# Substitutions in a minibinder against the 10 kDa chaperonin

The starting design was a 91-residue minibinder that paired one of its strands with a strand of its target, the 10 kDa chaperonin from Aconoidasida. All structures and binding outcomes here were predicted, not measured.

Target sequence: MSSTITRKFIPLMDRILISKIVPKTTTKSGLFLPESATEPSYTGKVLAVGPGRVTSNGTKISPSVKEGDVVVLPEYGGSSLKIDGEEFFVYRDDDIIGIIKDE

Starting design: SSRSIKAIIILDENGDNHIYRMDDLSEEQQDKLEEAWARFREARDKLNGDYGSLEFYNAVIRFAADAFKVLGLEFNPEKDDEVPDIIFVED

Modelled complex:
Amino acid sequence: MSSTITRKFIPLMDRILISKIVPKTTTKSGLFLPESATEPSYTGKVLAVGPGRVTSNGTKISPSVKEGDVVVLPEYGGSSLKIDGEEFFVYRDDDIIGIIKDE
Amino acid sequence: SSRSIKAIIILDENGDNHIYRMDDLSEEQQDKLEEAWARFREARDKLNGDYGSLEFYNAVIRFAADAFKVLGLEFNPEKDDEVPDIIFVED
Repeated sequence: MSSTITRKFIPLMDRILISKIVPKTTTKSGLFLPESATEPSYTGKVLAVGPGRVTSNGTKISPSVKEGDVVVLPEYGGSSLKIDGEEFFVYRDDDIIGIIKDE
Repeated sequence: SSRSIKAIIILDENGDNHIYRMDDLSEEQQDKLEEAWARFREARDKLNGDYGSLEFYNAVIRFAADAFKVLGLEFNPEKDDEVPDIIFVED
């Protein structure tokens, strides 16, 4: 299997396809504060976004993220999958903690 | 048509990927999926990139229902917690 830039993914409903960014574990400081150092920092890039979901009363809820966003992910959750030897993850829109904005 | 469906990826509760590649399906299944995909693509093309719309949501759900029927799988979109993680892969 090979990766191509023309491949498109269509997740179902409010599913979001994520490529996790490998966190750097090396620090320049020798000082650690337990509460600062223990906070999880999982980030990922949004590769594909589902159409959203519809509530029981018919309201359409669009996903909170878009392709290309860099997001903060929870420590747990997400379903892993392998496509062309690369690992990806599927999260529900409501489970994404936040979006990292560049200036 | 220049773009076709290539695969359907379903992630089960055990964390295993089930990849249904078009080339691996029976000729009857391929024909039925291509027909469903053609209807989906036509509906999507009319949206001019408005993928936040209810119309796009409905098109995706309709295709998912058709695809699961072809594959012999259950699909209950009204029970959101029971819908597996699914990704359609376009060529």

On the binder's third strand, I86, F88 and E90 formed backbone hydrogen bonds with target L12, I10 and K8, while I87 and V89 rested against target F9. Y57, on the second helix, lay across target P51, G52, R53, V54 and K60. Binder I9, L11 and N17 covered target L81, and binder D80 formed salt bridges with target R15 and R92.

## F56Y and D85N

With F56Y and D85N, computed binding went up, and this variant became the running best. On the third strand, N85 traded the aspartate's salt bridge with target R15 for a hydrogen bond and packing, keeping target S79 and V90. Helix position 56 still touched target P51, and binder N17 gained a hydrogen bond to the target K82 backbone. A neutral amide may suit this partly nonpolar site, although neither substitution was tested alone.

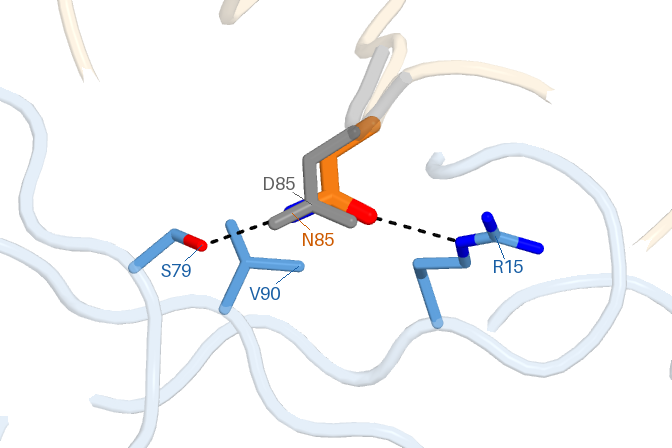
D85N beside target R15, S79 and V90, with the old side chain gray, the new one orange and target residues blue. Dashes in these pictures mark polar contacts in a single prediction; the description keeps to bonds found in a majority of the models.

## Y57Q and D81V

Y57Q with D81V produced a large predicted loss, and the binder could not be placed reliably. Loop residue D81 had only grazed target R92, so removing the broad aromatic contact of Y57 seemed the likelier cause.

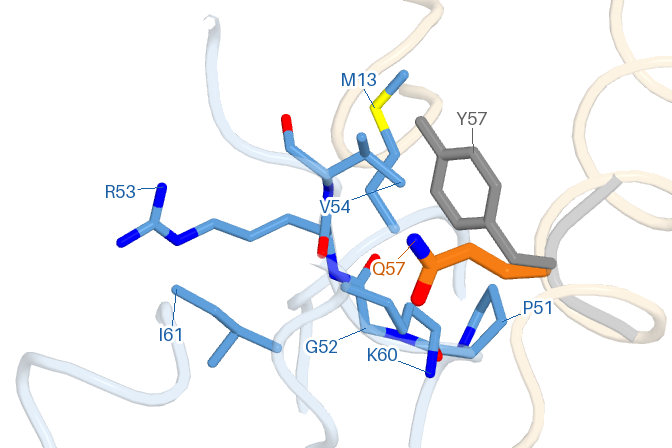
Y57Q laid onto the earlier pose, near target P51, R53 and K60.

## S53W and V89Y

The S53W and V89Y variant was predicted to bind more weakly. In the loop, serine had barely reached target K60, whereas tryptophan spread over the patch used by Y57. Y89 added target R7 to its F9 contact. However, binder G52 lost its hydrogen bonds to target K60 and S62, and Y57 lost K60, suggesting that the new bulk displaced useful contacts.

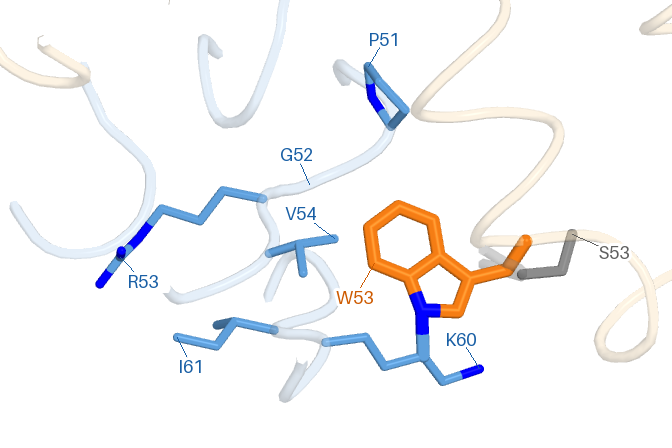
S53W with target P51, G52, R53, V54 and K60.

## S2N and L11I

S2N and L11I gave a predicted gain and were carried forward. Loop position 2 had no lasting target contact before or after. On the first strand, I11 met target S79 and L81 as leucine had, while binder N17 gained a hydrogen bond to the target S80 backbone. Isoleucine's preference for strands may have helped.

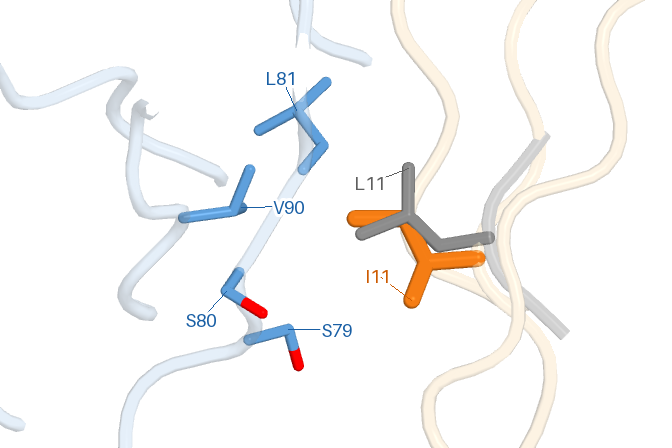
L11I beside target S79, S80, L81 and V90.

## Y57Q and V83D

Computed binding went down sharply with Y57Q and V83D. Q57 kept target P51 and R53 and hydrogen-bonded to the G52 backbone, but no longer reached V54 or K60. Loop residue D83 kept a backbone hydrogen bond to target R15 but lost valine's packing against M13, and the salt bridge from binder D80 to target R92 disappeared. Glutamine appeared a poor replacement for the ring, though the added charge may also have mattered.

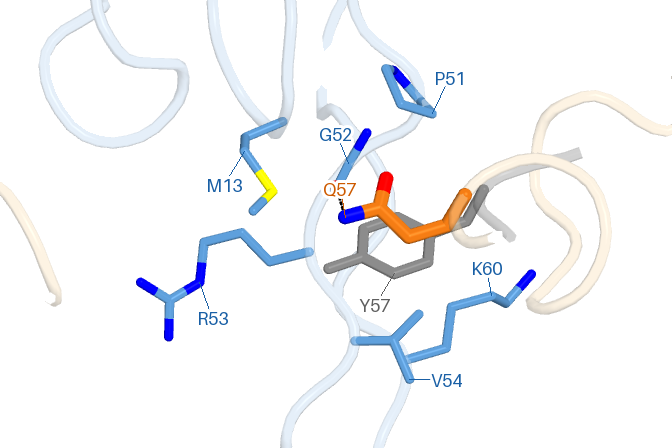
Y57Q among target P51, G52, R53, V54 and K60.

## N85M and I86Y

N85M with I86Y was inferior by the score. Methionine lay against target R15 and V90 but lacked the amide's hydrogen bonds to R15 and S79. Y86 preserved the backbone pairing and packing with target L12, while binder F75 lost contact with that leucine. Either the missing polar bonds or crowding around L12 could explain the result.

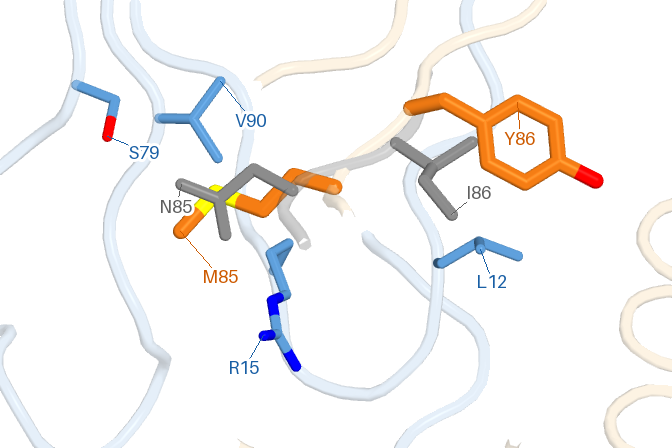
N85M and I86Y with target L12, R15, S79 and V90.

## I87R and V89D

The I87R and V89D variant was predicted to bind far more weakly and had no dependable pose. I87 had contacted target F9, P11 and V90, and V89 target R7 and F9. Charged groups were probably costly to bury against this largely hydrophobic surface.

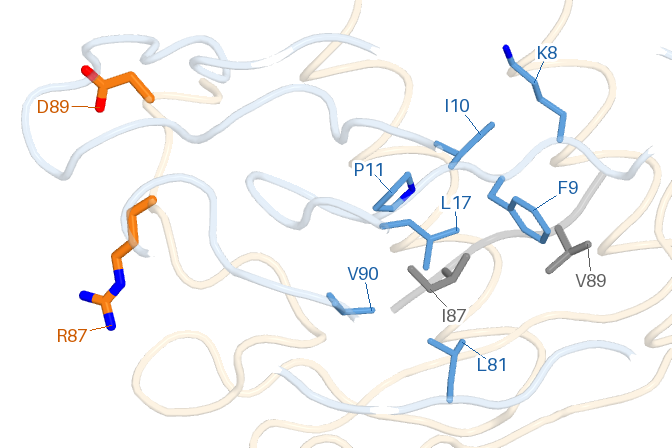
I87R and V89D overlaid on the earlier pose, near target F9, P11 and V90.

## I5N, V60L and V83N

Together, I5N, V60L and V83N were superior by the score and formed the new running best. L60 kept valine's contacts with target I10 and P51, perhaps filling the space better. Loop position 5 stayed out of the interface, and N83 only brushed target M13 and R15, which valine had engaged. Elsewhere, binder Y57 reached target M13, I11 reached target V90 and R21 formed a salt bridge with target D84, although F88 lost its packing against target I10. No single substitution could be credited.

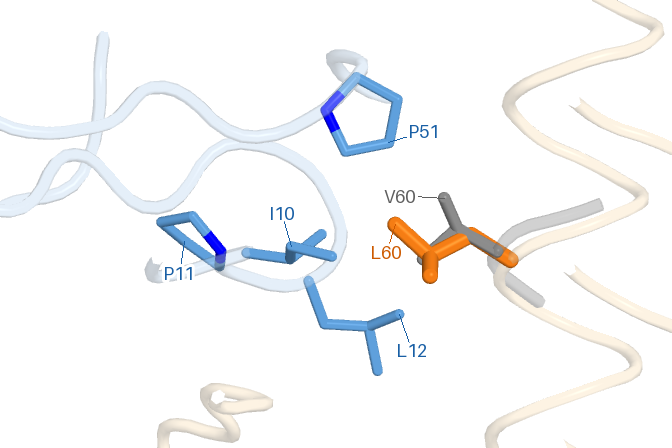
V60L near target I10, P11, L12 and P51.

## Y57V and P84W

A large predicted loss followed Y57V and P84W, leaving the binding mode uncertain. Valine was probably too short to span the tyrosine's patch. Loop residue P84 had scarcely touched target R15, but its rigidity may have shaped the entry to the third strand.

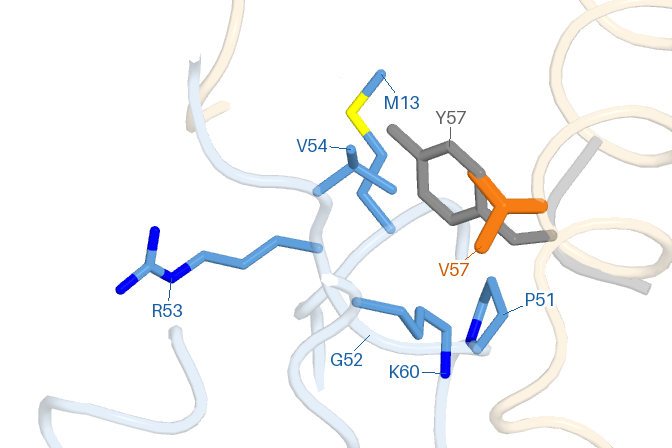
Y57V laid onto the earlier pose, beside target M13, P51, V54 and K60.

## D81G and N85D

D81G and N85D sent computed binding far down, with no reliable placement. D85 restored a charge where the amide had hydrogen-bonded to target R15 and S79. Because the starting design had docked with D85, that reversal seemed an incomplete explanation. D81 had made little contact, but glycine may have loosened its loop.

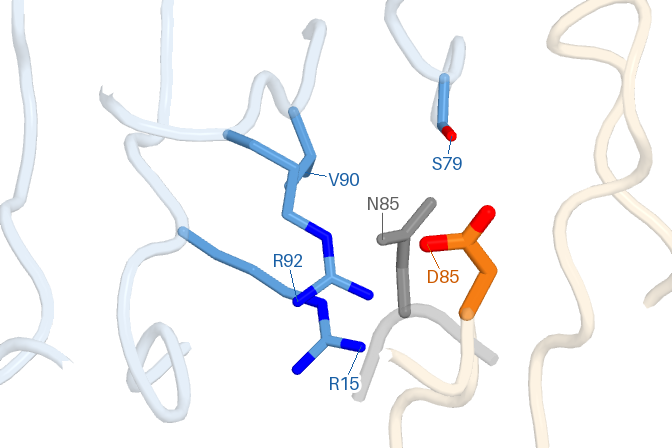
N85D with target R15, S79, V90 and R92.

## Y57A and L60I

The variant carrying Y57A and L60I was predicted to bind more weakly. Alanine retained only target P51 and K60 from the tyrosine's patch, while I60 kept target I10 and P51. Binder I61 lost target L12, but L54 gained target V54, possibly offsetting some of the missing ring's packing.

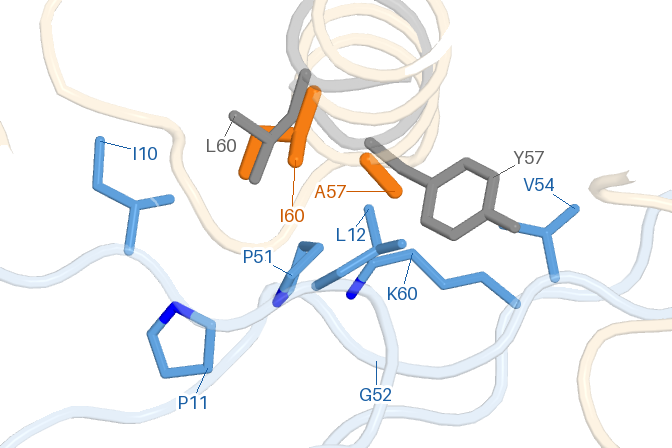
Y57A and L60I near target I10, P51, V54 and K60.

## M22L, N83D and N85D

M22L, N83D and N85D proved far inferior by the score and yielded no trustworthy pose. Loop residues M22 and N83 had made little or no contact, whereas N85 had hydrogen-bonded to target R15 and S79. Two more carboxylates near binder D80 and target D14 may have brought repulsion that outweighed attraction to the target's arginines.

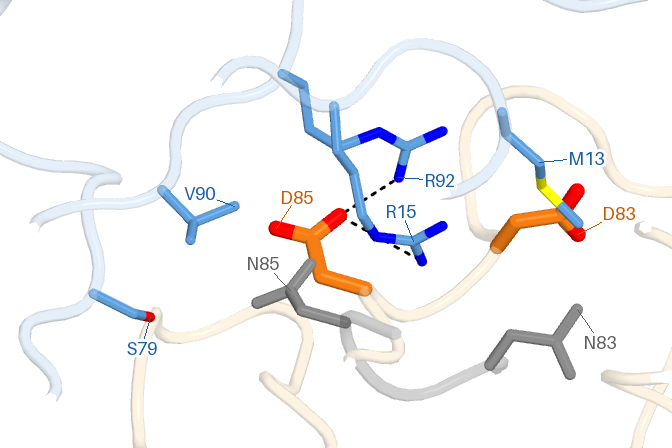
N85D and N83D beside target M13, R15, S79 and R92.

## F88Y and E90Q

With F88Y and E90Q, computed binding dropped steeply. The backbone hydrogen bonds to target I10 and K8 both disappeared: Y88 only skimmed target K8 and F9, and Q90 held no stable contact. Binder R21 lost its salt bridge, and I61 and A64 left target L12. The added hydroxyl, or the loss of negative charge near target K8, may have unseated the strand's end.

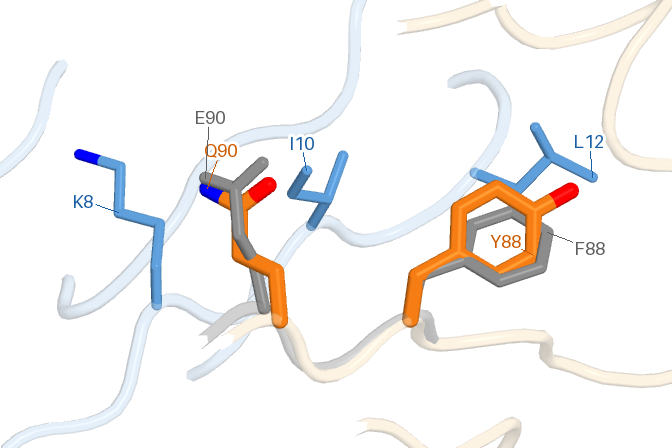
F88Y and E90Q with target K8, I10 and L12.

## Y56L and F88I

Y56L and F88I led to a predicted loss. L56 gave up the tyrosine's contact with target P51. I88 kept the backbone bond to target I10 and leaned on L12, but binder I61, A64 and F75 all lost that leucine. These losses apparently outweighed the gains, which included I87 touching target V90.

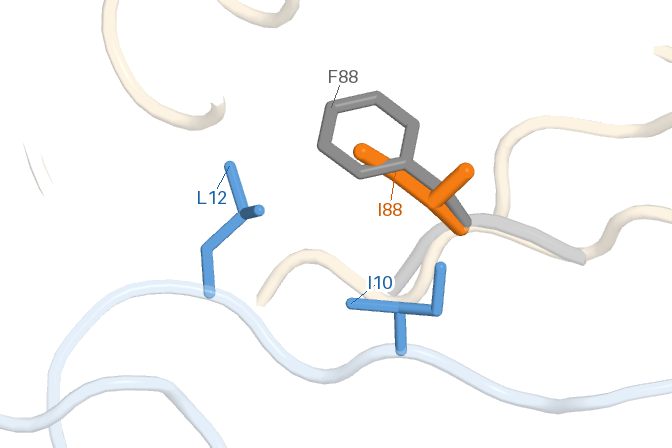
F88I beside target I10 and L12.

## Y51L, L60V and V89Y

Computed binding went down with Y51L, L60V and V89Y. Binder loop position 51 remained marginal, and V60 still met target I10 and P51. Y89 added packing against target I83 and a hydrogen bond to D84, but binder I61, N85 and E90 lost packing against target L12, R15 and K8, respectively. As before, the tyrosine's extra contacts came alongside losses elsewhere.

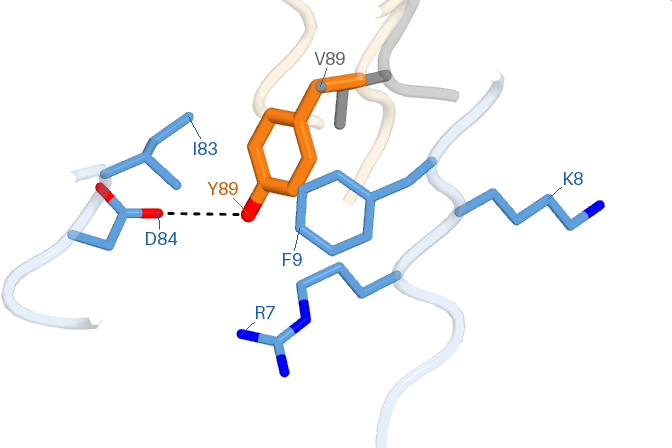
V89Y among target R7, F9, I83 and D84.

## P84D and I86V

P84D with I86V was predicted to bind much more weakly, and its position on the target was unresolved. I86 had both paired with and packed against target L12. Valine may have covered that residue less well, while aspartate replaced a rigid, barely contacting proline in an already acidic loop.

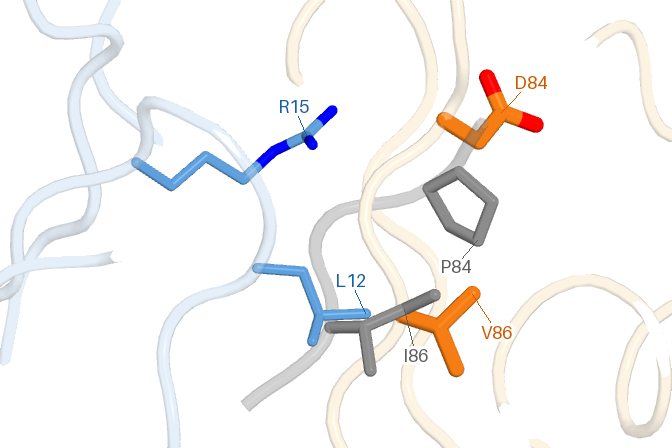
I86V and P84D near target L12 and R15.

## I87K and E90D

I87K and E90D caused a large predicted loss, with no credible docking. Lysine put a charge where isoleucine had met target F9 and P11, echoing I87R. Aspartate kept the charge of E90 but shortened a side chain that had lain against target K8 and I10. Either could have disturbed the strand pairing.

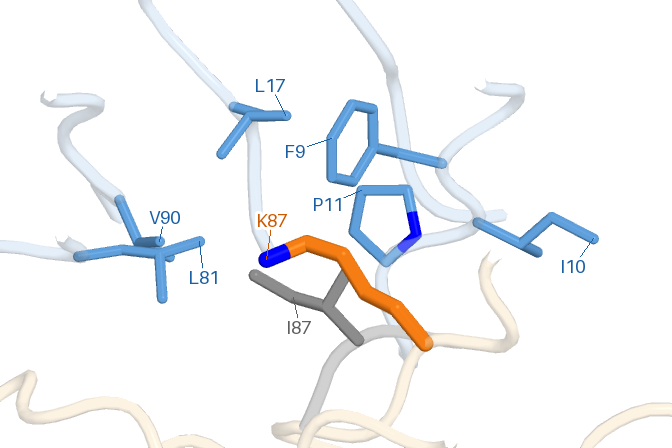
I87K overlaid on the earlier pose, near target F9, P11 and V90.

## The final design

The overall best carried S2N, I5N, L11I, F56Y, V60L, V83N and D85N. It was predicted to bind far more tightly than the starting design, with a confidently modelled interface.

Final design: SNRSNKAIIIIDENGDNHIYRMDDLSEEQQDKLEEAWARFREARDKLNGDYGSLEYYNALIRFAADAFKVLGLEFNPEKDDENPNIIFVED

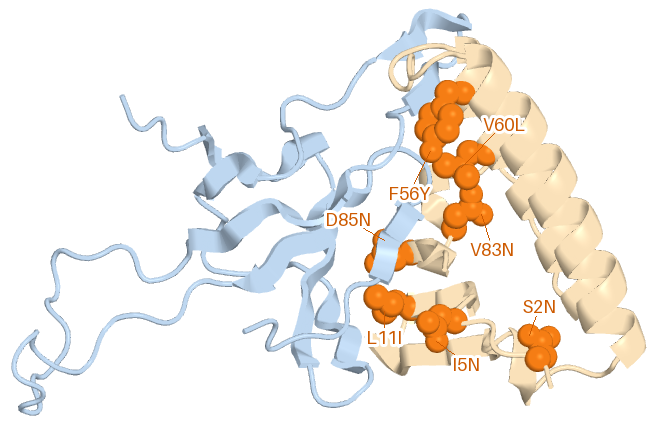
The final complex, with the target pale blue, the binder pale orange and side chains that differ from the start as orange spheres.

## What the target wants from a binder

The predictions favored a binder strand paired with target K8, I10 and L12, carrying hydrophobic I86, I87, F88 and V89 and followed by glutamate at 90. At binder position 85, they favored a neutral amide able to hydrogen-bond with target R15 and S79. On the second helix, the preferred set was aromatic Y56 and Y57 with aliphatic L60 around target P51. Binder I11 and N17 secured the target strand around L81, and salt bridges from binder R21 and D80 completed the interface.

The predictions disfavored smaller residues at binder position 57, charges facing target F9, extra acids at binder positions 83 to 85, and added bulk that came at the expense of existing contacts. Because substitutions were always tested in combination, these preferences for individual positions remain inferences.